User: The target is a bacterial ASCH domain-containing protein, and the design is a 79-residue minibinder.

Target sequence: MPVPEHIAPFWREFIATRTEDPTPRFLEAFFFDDNEPSANELAQLVLAGRKRATAGLLWSFQKAGALVPEPGNLSVVTNFARQPQCVIETTRVDIGPFEEVTAEFASVEGEGDGSLEYWRRAHTAYFGRECQRIGRTPDPRMPVVCERFEVIFRPAPGSDA

Starting binder sequence: MRHPQPYIPREKIESLSPEELFEYLKEAVEDFGFGDGTVIIRVIDPEDPDFGLELEAKYDPEEDELTVKIIFSTEEEEQ

Computed backbone of the complex, before any changes:
């Protein structure tokens, strides 16, 4: 996928750290959740190494016409203001019903206290809002895209980029 | 909690009538908008993976109006 203009300076910094141009693997620049405090907090959890996965609703990907992440894809995590924070590499993707998401995945996603109970509560609220926006009814079998990733680039300490 | 981004094939968007385009953009803002109700829609070409541009759309529900900006991809040289 083409790299957006607002990401391009950051992407160029990333390219400089690689022996081969990784741009053919670029998928998307995105932020987490649907509000500024959460998007910014979750990006910080990724930078801290605590958040190592993310969940999306397959119905939202389909409605958006978006590609679902696949292992080897590279994405840029941004804050809510769309400023790039880091590059992640997708390492694993599992698609399955919301009710079947495991405590292990919730722990890897690392939101809140890392528990499945917190995960279910937070994602019931989040996916409920998404369903309302896209005209769907939340359902325990709604398909969830469970994406695991690794941070492969972050700015040097003290960088404003 | 990955925030979804809307994408539309170039050929599809070119095929829309003005009324269909208005309804598409309004729906995209409603479905995927953020902040002040703005959405960024990526126009893609499946036959040209290097093609890409962005539409920035904002819907005003009181006036039933769309403001749309076309954002062309241009590389800026680093200094």
């Amino acid at each position: 996928m083409p790299v957006p203009e607002h990401i391009a300076p950051f992407w160029r910094e990333f390219i400089a750290t690689r022996t081969e141009d990784p741009t053919p693997r670029f998928l998307e620049a995105f932020f987490f959740d649907d509000n500024e405090p959460s998007a910014n907090e979750l990006a910080q959890l990724v930078l801290a190494g605590r958040k190592r996965a993310t969940a999306g609703l397959l119905w939202s990907f389909q409605k958006a016409g978006a590609l679902v992440p696949e292992p080897g894809n590279l994405s840029v995590v941004t804050n809510f203001a769309r400023q790039p924070q880091c590059v992640i590499e997708t390492t694993r993707v599992d698609i399955g019903p919301f009710e079947e998401v495991t405590a292990e995945f919730a722990s890897v996603e690392g939101e809140g206290d890392g528990s499945l109970e917190y995960w279910r509560r937070a994602h019931t609220a989040y996916f409920g809002r998404e369903c309302q926006r896209i005209g769907r009814t939340p359902d325990p079998r709604m398909p969830v895209v469970c994406e695991r990733f690794e941070v492969i680039f972050r700015p040097a300490p003290g960088s404003d980029a | 909690m990955r925030h979804p981004q809307p994408y539309i094939p170039r050929e599809k968007i070119e095929s829309l009538s003005p009324e269909e385009l208005f309804e598409y953009l309004k729906e995209a803002v409603e479905d995927f908008g953020f902040g002040d109700g703005t959405v960024i829609i990526r126009v893609i070409d499946p036959e040209d993976p290097d093609f890409g541009l962005e539409l920035e759309a904002k819907y005003d529900p009181e006036e039933d109006e769309l403001t749309v900006k076309i954002i062309f991809s241009t590389e800026e040289e680093e200094q």

What is the binding site like?

Expert: It mixes nonpolar patches with charged residues. The binder's N-terminal loop lies across it, with Met1 against target His123 and Tyr126, and Arg2 forming salt bridges to target Glu28 and Glu147. The binder's second helix meets target Lys63, Ala64 and Ile134, while its sheet faces target Pro4 and Arg82. All structures and outcomes here are computed predictions, not experimental measurements.

User: Is predicted binding up, down or flat after changing binder phenylalanine 34 to tyrosine?

Expert: Flat. In this loop, phenylalanine rests against target Phe31 and Phe80. Tyrosine keeps Phe31, trades Phe80 for target Asp34 and Arg133, and hydrogen-bonds to target Glu130. Elsewhere, polar links from binder Tyr7 and Glu54 disappear, which may cancel any gain. The starting design remains the current lead.

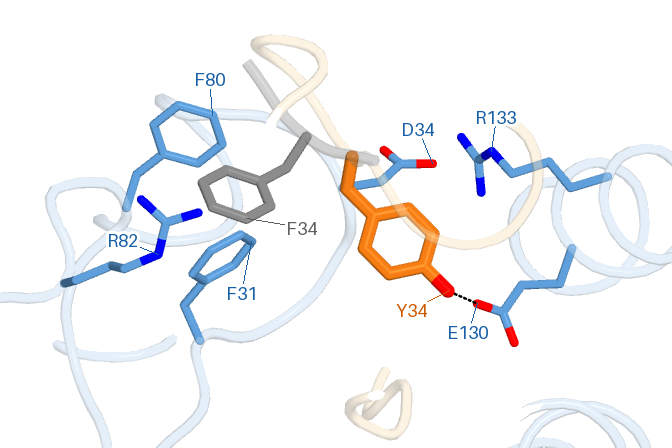
Phenylalanine 34 to tyrosine, with the old side chain gray, the new one orange, and target residues including Phe31, Phe80 and Glu130 blue. The close-ups each come from a single predicted structure, whose polar contacts are dashed; the text follows the consensus of the predictions, so the two can differ.

User: Does the glutamate 54 to leucine variant retain less predicted affinity than the current lead?

Expert: No, it retains about the same, and is not kept. On the third strand, leucine gives up the salt bridge to target Arg82 but stays against target Pro4 and adds Pro2. The extra nonpolar contact may offset the lost charge pair.

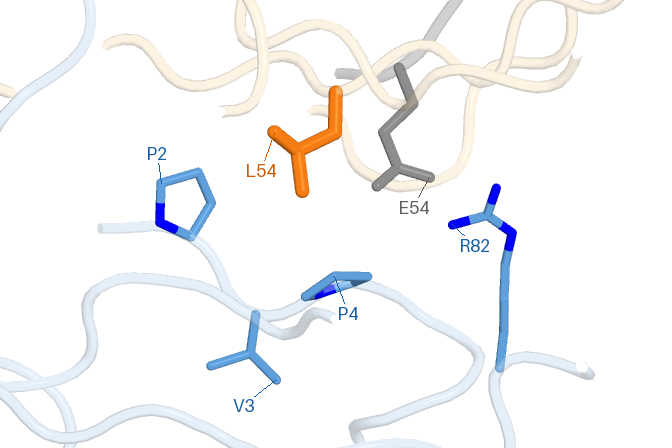
Glutamate 54 to leucine, beside target Pro2, Val3, Pro4 and Arg82.

User: How does the tyrosine 7 to phenylalanine variant compare with the current lead in affinity?

Expert: It is predicted to fall short. Tyr7, on the binder's first strand, hydrogen-bonds to target Glu28 and touches target Met1, Gly65 and Ala66. Phenylalanine preserves the backbone hydrogen bond with target Ala64 but loses Glu28 and Gly65. This suggests that a ring here benefits from a hydroxyl facing the nearby carboxylate.

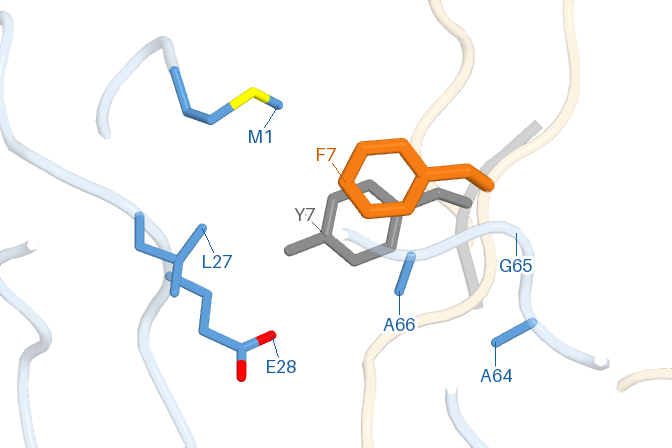
Tyrosine 7 to phenylalanine, near target Met1, Glu28, Ala64, Gly65 and Ala66.

User: Does glutamine 5 to tyrosine improve recognition of the target?

Expert: No, predicted recognition worsens. This loop glutamine only grazes target Glu28, Ala29, Ala64 and Ala66, and tyrosine just brushes Ala64. The binder shifts position, losing contacts with target Gly65, Phe80 and Pro2. The bulky ring may be hard to accommodate in the original arrangement.

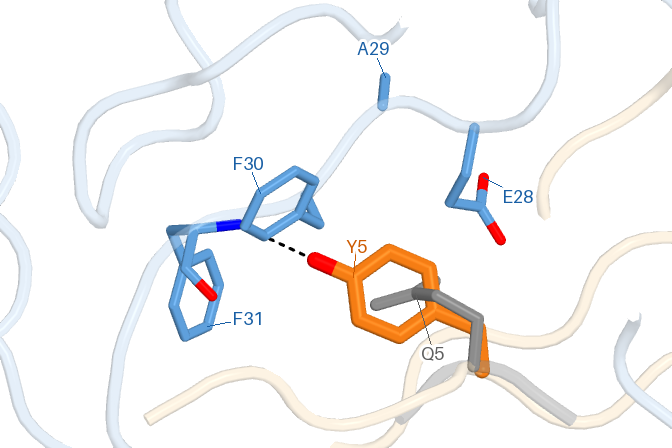
Glutamine 5 to tyrosine, with target Glu28, Ala29, Phe30 and Phe31.

User: Up, down or flat: binding after aspartate 50 to glutamate?

Expert: Flat, as modelled. The loop aspartate scarcely reaches target Pro2, and glutamate finds no lasting partner. Lengthening an acidic side chain at the rim seems to matter little.

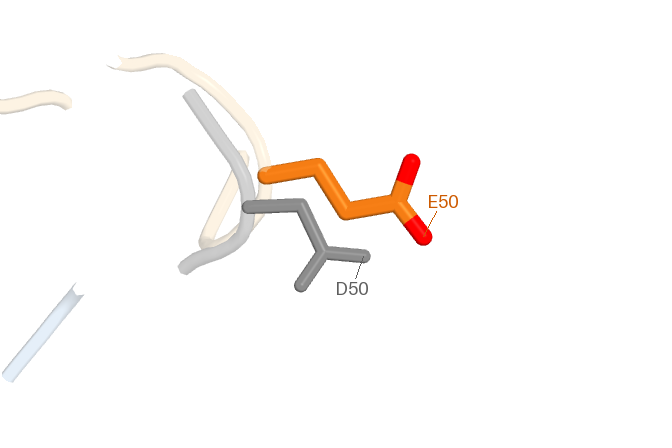
Aspartate 50 to glutamate, with the old binder overlaid on the new pose and no target residue near enough to draw.

User: Does the proline 4 to isoleucine variant hold less affinity than the current lead?

Expert: No, it is predicted to hold more, and becomes the current lead. In the binder's N-terminal loop, proline lies against target Ser60 and Ala64, whereas isoleucine meets Ser60 and Phe61. Binder Gln5 also gains a hydrogen bond to the backbone of target Ala29. A branched hydrocarbon plausibly suits the aromatic ring, and removing proline's constraint may help the loop settle.

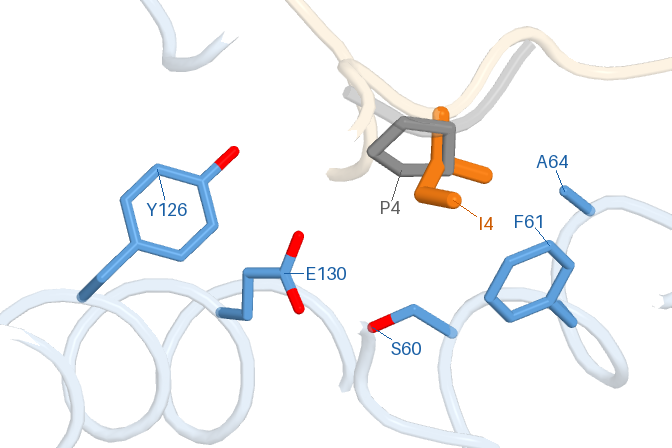
Proline 4 to isoleucine, among target Ser60, Phe61, Ala64 and Tyr126.

User: Where does the phenylalanine 32 to tyrosine variant stand against this lead?

Expert: Its computed affinity falls short. Phe32, on the binder's second helix, nestles against target Lys63, Ala64 and Ile134. Tyrosine adds hydrogen bonds to the backbone of target Ser60 and Ala64 but loses the Lys63 contact. Those bonds may not repay the cost of taking a hydroxyl out of water and fitting it into this patch.

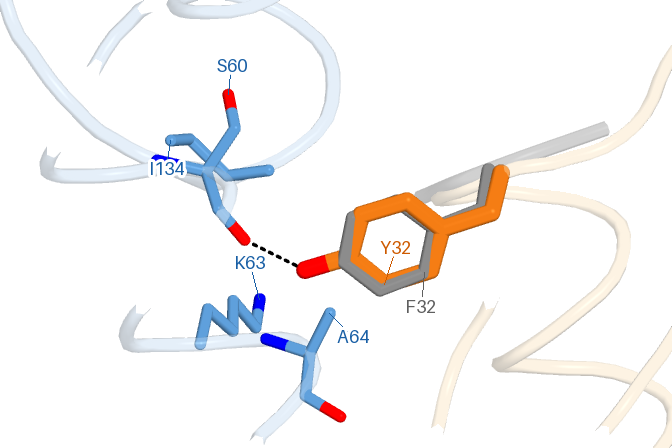
Phenylalanine 32 to tyrosine, with target Ser60, Lys63, Ala64 and Ile134.

User: Does tyrosine 7 to methionine confer better recognition?

Expert: Yes, predicted recognition improves, and the mutation joins Ile4 in the current lead. Methionine gives up the hydrogen bond to target Glu28, keeps target Met1, Ala64 and Ala66, and reaches target Leu67. Binder Met1 also gains contacts with target Asp33, Ala55 and Phe127. The Glu28 bond therefore appears dispensable when a flexible nonpolar chain can fit the surrounding surface.

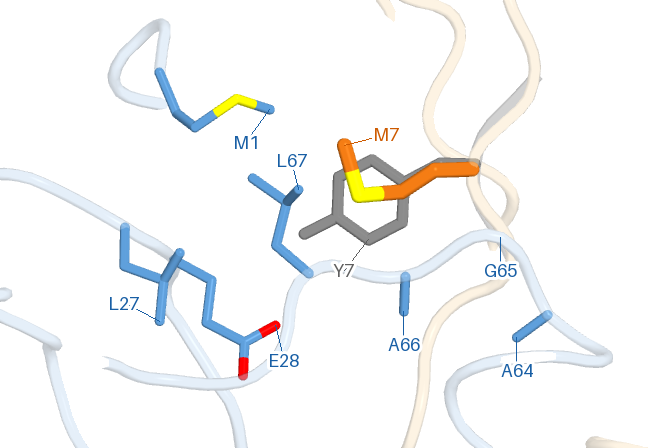
Tyrosine 7 to methionine, near target Met1, Glu28, Ala66 and Leu67.

User: Is binding up, down or flat after phenylalanine 51 to tyrosine?

Expert: Predicted binding is flat, so the lead is unchanged. Either ring in this loop only skims target Pro2, and the hydroxyl picks up no target partner.

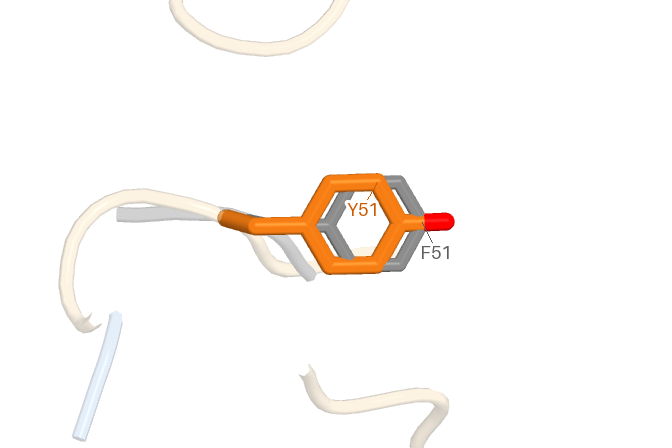
Phenylalanine 51 to tyrosine, with no target residue close enough to show.

User: Does the glutamate 30 to tyrosine variant retain less affinity?

Expert: No, its expected affinity is about the same. On the second helix, glutamate hardly touches target Arg133, while tyrosine lies against it. Aromatic rings often pair well with arginine, but binder Met1 also loses contact with target Ala55, and no net benefit emerges. Glutamate stays.

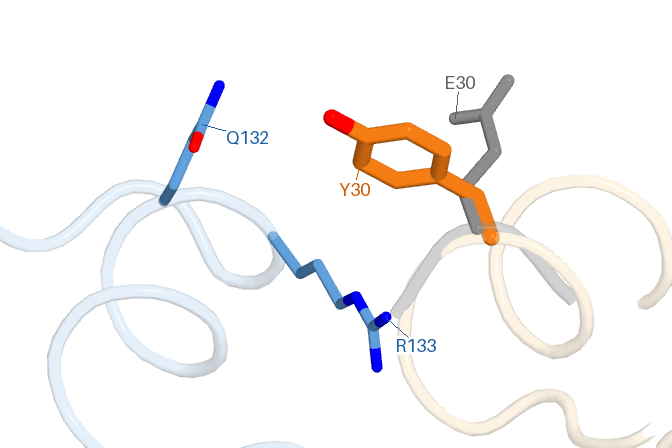
Glutamate 30 to tyrosine, beside target Gln132 and Arg133.

User: How does the arginine 42 to valine variant compare with the current lead?

Expert: It matches the lead closely in predicted affinity and is not adopted. Arginine reaches from the second strand to hydrogen-bond with the backbone of target Leu27, while the shorter valine only grazes target Met1. New contacts elsewhere, including binder Ile44 against target Met1, may compensate.

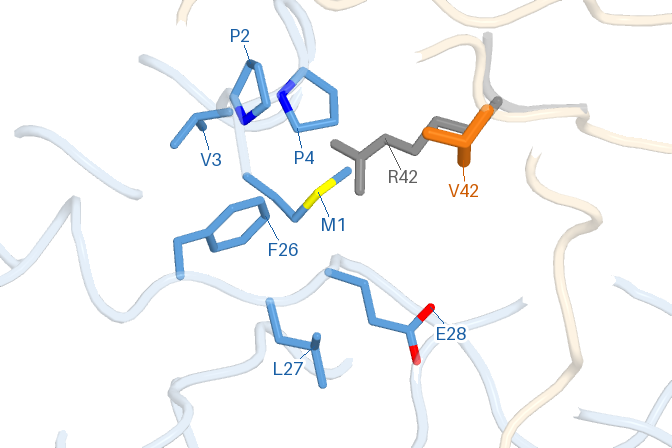
Arginine 42 to valine, near target Met1, Pro4, Leu27 and Glu28.

User: Does phenylalanine 32 to valine improve recognition?

Expert: No, modelled recognition worsens. The ring spans target Ser60, Lys63, Ala64 and Ile134 in the current lead, and valine loses all of these, merely brushing target Arg133. Binder Ile4 also loses target Ser60. Valine is hydrophobic but apparently too small to fill the space.

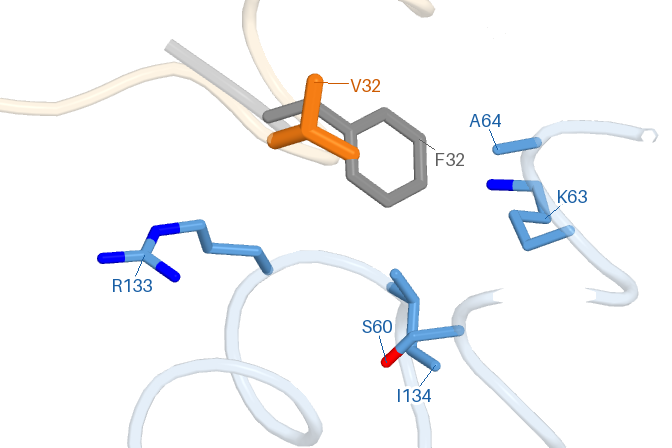
Phenylalanine 32 to valine, with target Ser60, Lys63, Ala64, Arg133 and Ile134.

User: Up, down or flat: binding after phenylalanine 72 to serine?

Expert: Up, in the prediction, so Ser72 joins Ile4 and Met7 in the current lead. On the fourth strand, phenylalanine has no stable target contact. Serine sits against target Pro4 and Glu5 and hydrogen-bonds to the Glu5 backbone, while the backbone of binder Ser73 also bonds to that glutamate. A small polar side chain may let the strand approach more closely.

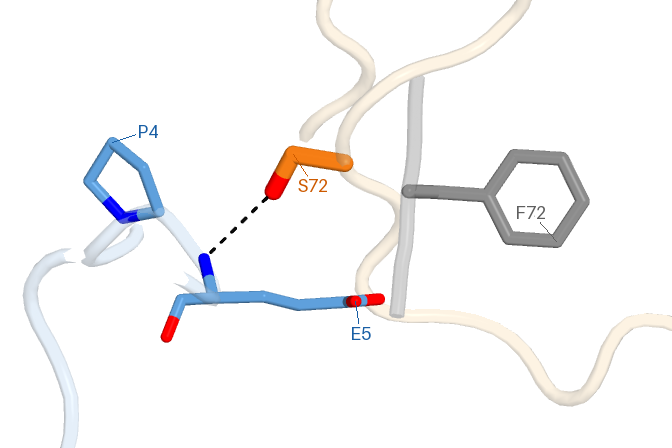
Phenylalanine 72 to serine, beside target Pro4 and Glu5.

User: Does the proline 49 to arginine variant hold less affinity than this lead?

Expert: No, it is predicted to hold about the same, and proline stays. Both residues make only glancing contact with target Pro2, so this loop seems to offer the new charge nothing to pair with on the target.

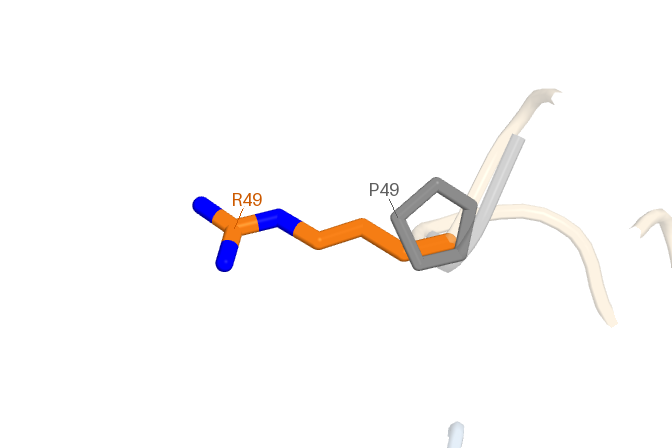
Proline 49 to arginine, with no target residue within drawing range.

User: How does the glutamate 27 to aspartate variant compare in affinity?

Expert: It closely matches the current lead in the predictions and is not carried forward. Glutamate on the second helix forms a salt bridge with target Lys63, which the shorter aspartate does not maintain. The bridge seems to contribute little, perhaps because binder Asp31 also pairs with that lysine.

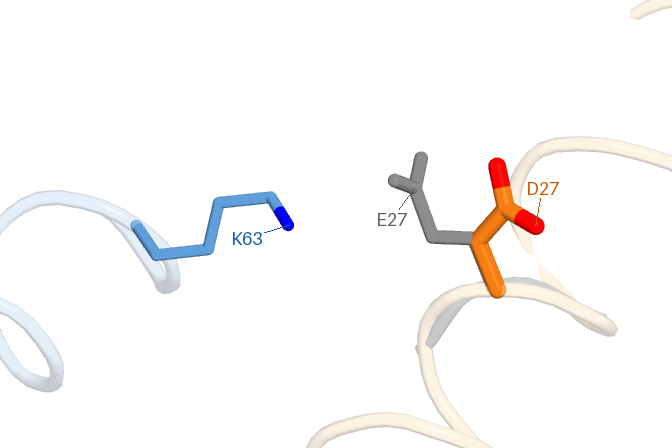
Glutamate 27 to aspartate, with target Lys63.

User: Does phenylalanine 32 to lysine confer better recognition?

Expert: No, predicted recognition worsens. Lysine gains a hydrogen bond to target Ser60 and a salt bridge to target Glu130, but gives up the ring's fit against target Ser60, Lys63, Ala64 and Ile134. Together with tyrosine and valine, this suggests that the position needs both bulk and nonpolar character.

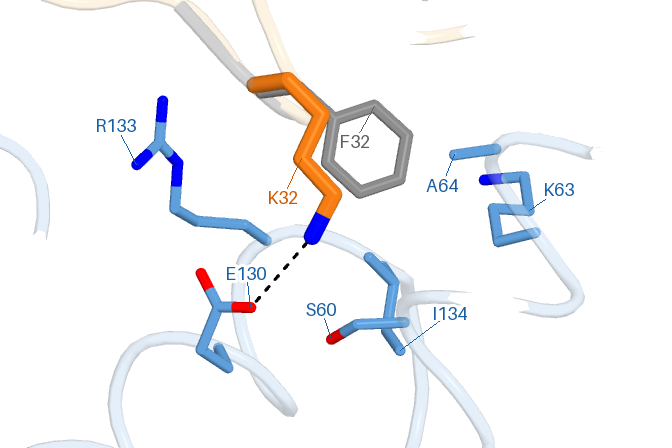
Phenylalanine 32 to lysine, among target Ser60, Lys63, Glu130 and Ile134.

User: Is binding up, down or flat after aspartate 50 to asparagine?

Expert: Flat, as computed, and aspartate stays. Each side chain only skirts target Pro2. Removing the charge in this loop appears to matter as little as lengthening the side chain does.

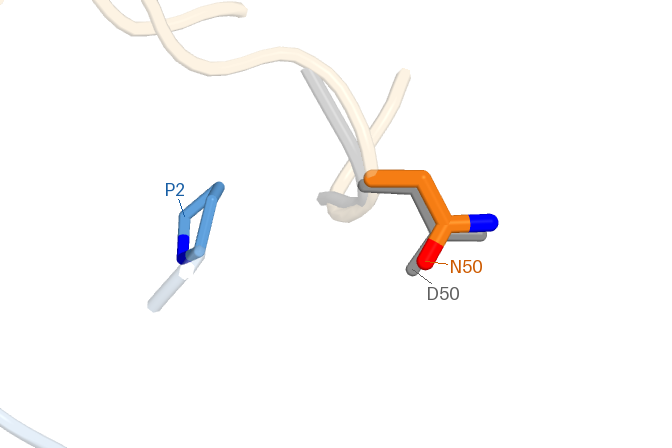
Aspartate 50 to asparagine, near target Pro2.

User: Does the methionine 7 to phenylalanine variant retain less affinity than the current lead?

Expert: Yes, it is predicted to retain less. The ring keeps target Met1 and the backbone bond with target Ala64, but touches target Gly65 and Ala66 instead of Leu67. Binder Met1 also loses target Phe127 and a hydrogen bond to target Asp33. Phenylalanine may suffer from having neither methionine's flexibility nor tyrosine's hydroxyl.

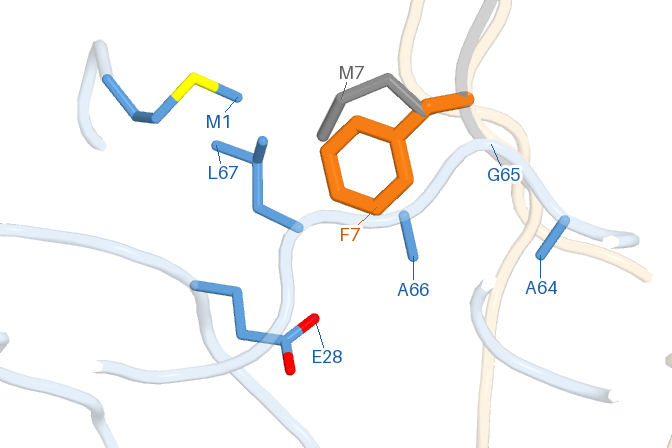
Methionine 7 to phenylalanine, near target Met1, Gly65, Ala66 and Leu67.

User: Which design is best overall?

Expert: The one combining proline 4 to isoleucine, tyrosine 7 to methionine and phenylalanine 72 to serine. It is predicted to bind far better than the starting design, and its interface is modelled with confidence.

Final binder sequence: MRHIQPMIPREKIESLSPEELFEYLKEAVEDFGFGDGTVIIRVIDPEDPDFGLELEAKYDPEEDELTVKIISSTEEEEQ

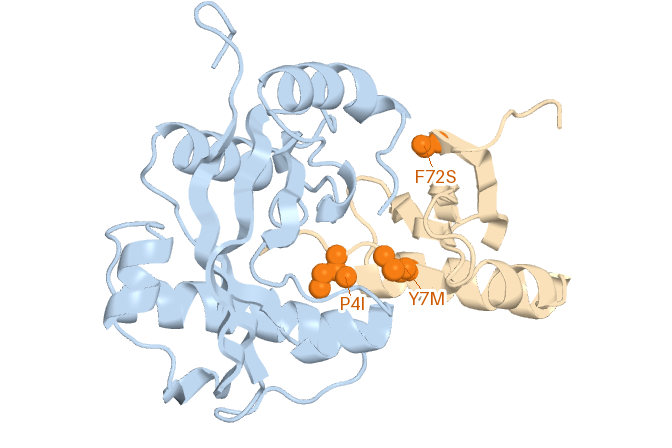
The whole final complex, with the target pale blue, the binder pale orange and the side chains that differ from the start as orange spheres.

User: What does this target want from a binder?

Expert: The predictions favor an N-terminal segment laid along the site. Binder Met1 rests on target His123, Tyr126 and Phe127, binder Arg2 pairs with target Glu28 and Glu147, and binder His3 bonds backbone to backbone with target Phe31, although no variant tests these positions. They favor a branched nonpolar side chain at position 4 against target Phe61, and a flexible nonpolar one at position 7 against target Met1 and Leu67. Position 32 does best with phenylalanine between target Ala64 and Ile134, and position 72 with a small hydrogen-bonding residue beside target Glu5.

The predictions argue against shrinking position 32 or making it polar, against phenylalanine at position 7, and against tyrosine at position 5. The mutations tried at binder positions 27, 30, 34, 42, 49, 50, 51 and 54 make little difference. Overall, close side-chain fit appears to guide predicted affinity more reliably than simply adding hydrogen bonds or salt bridges.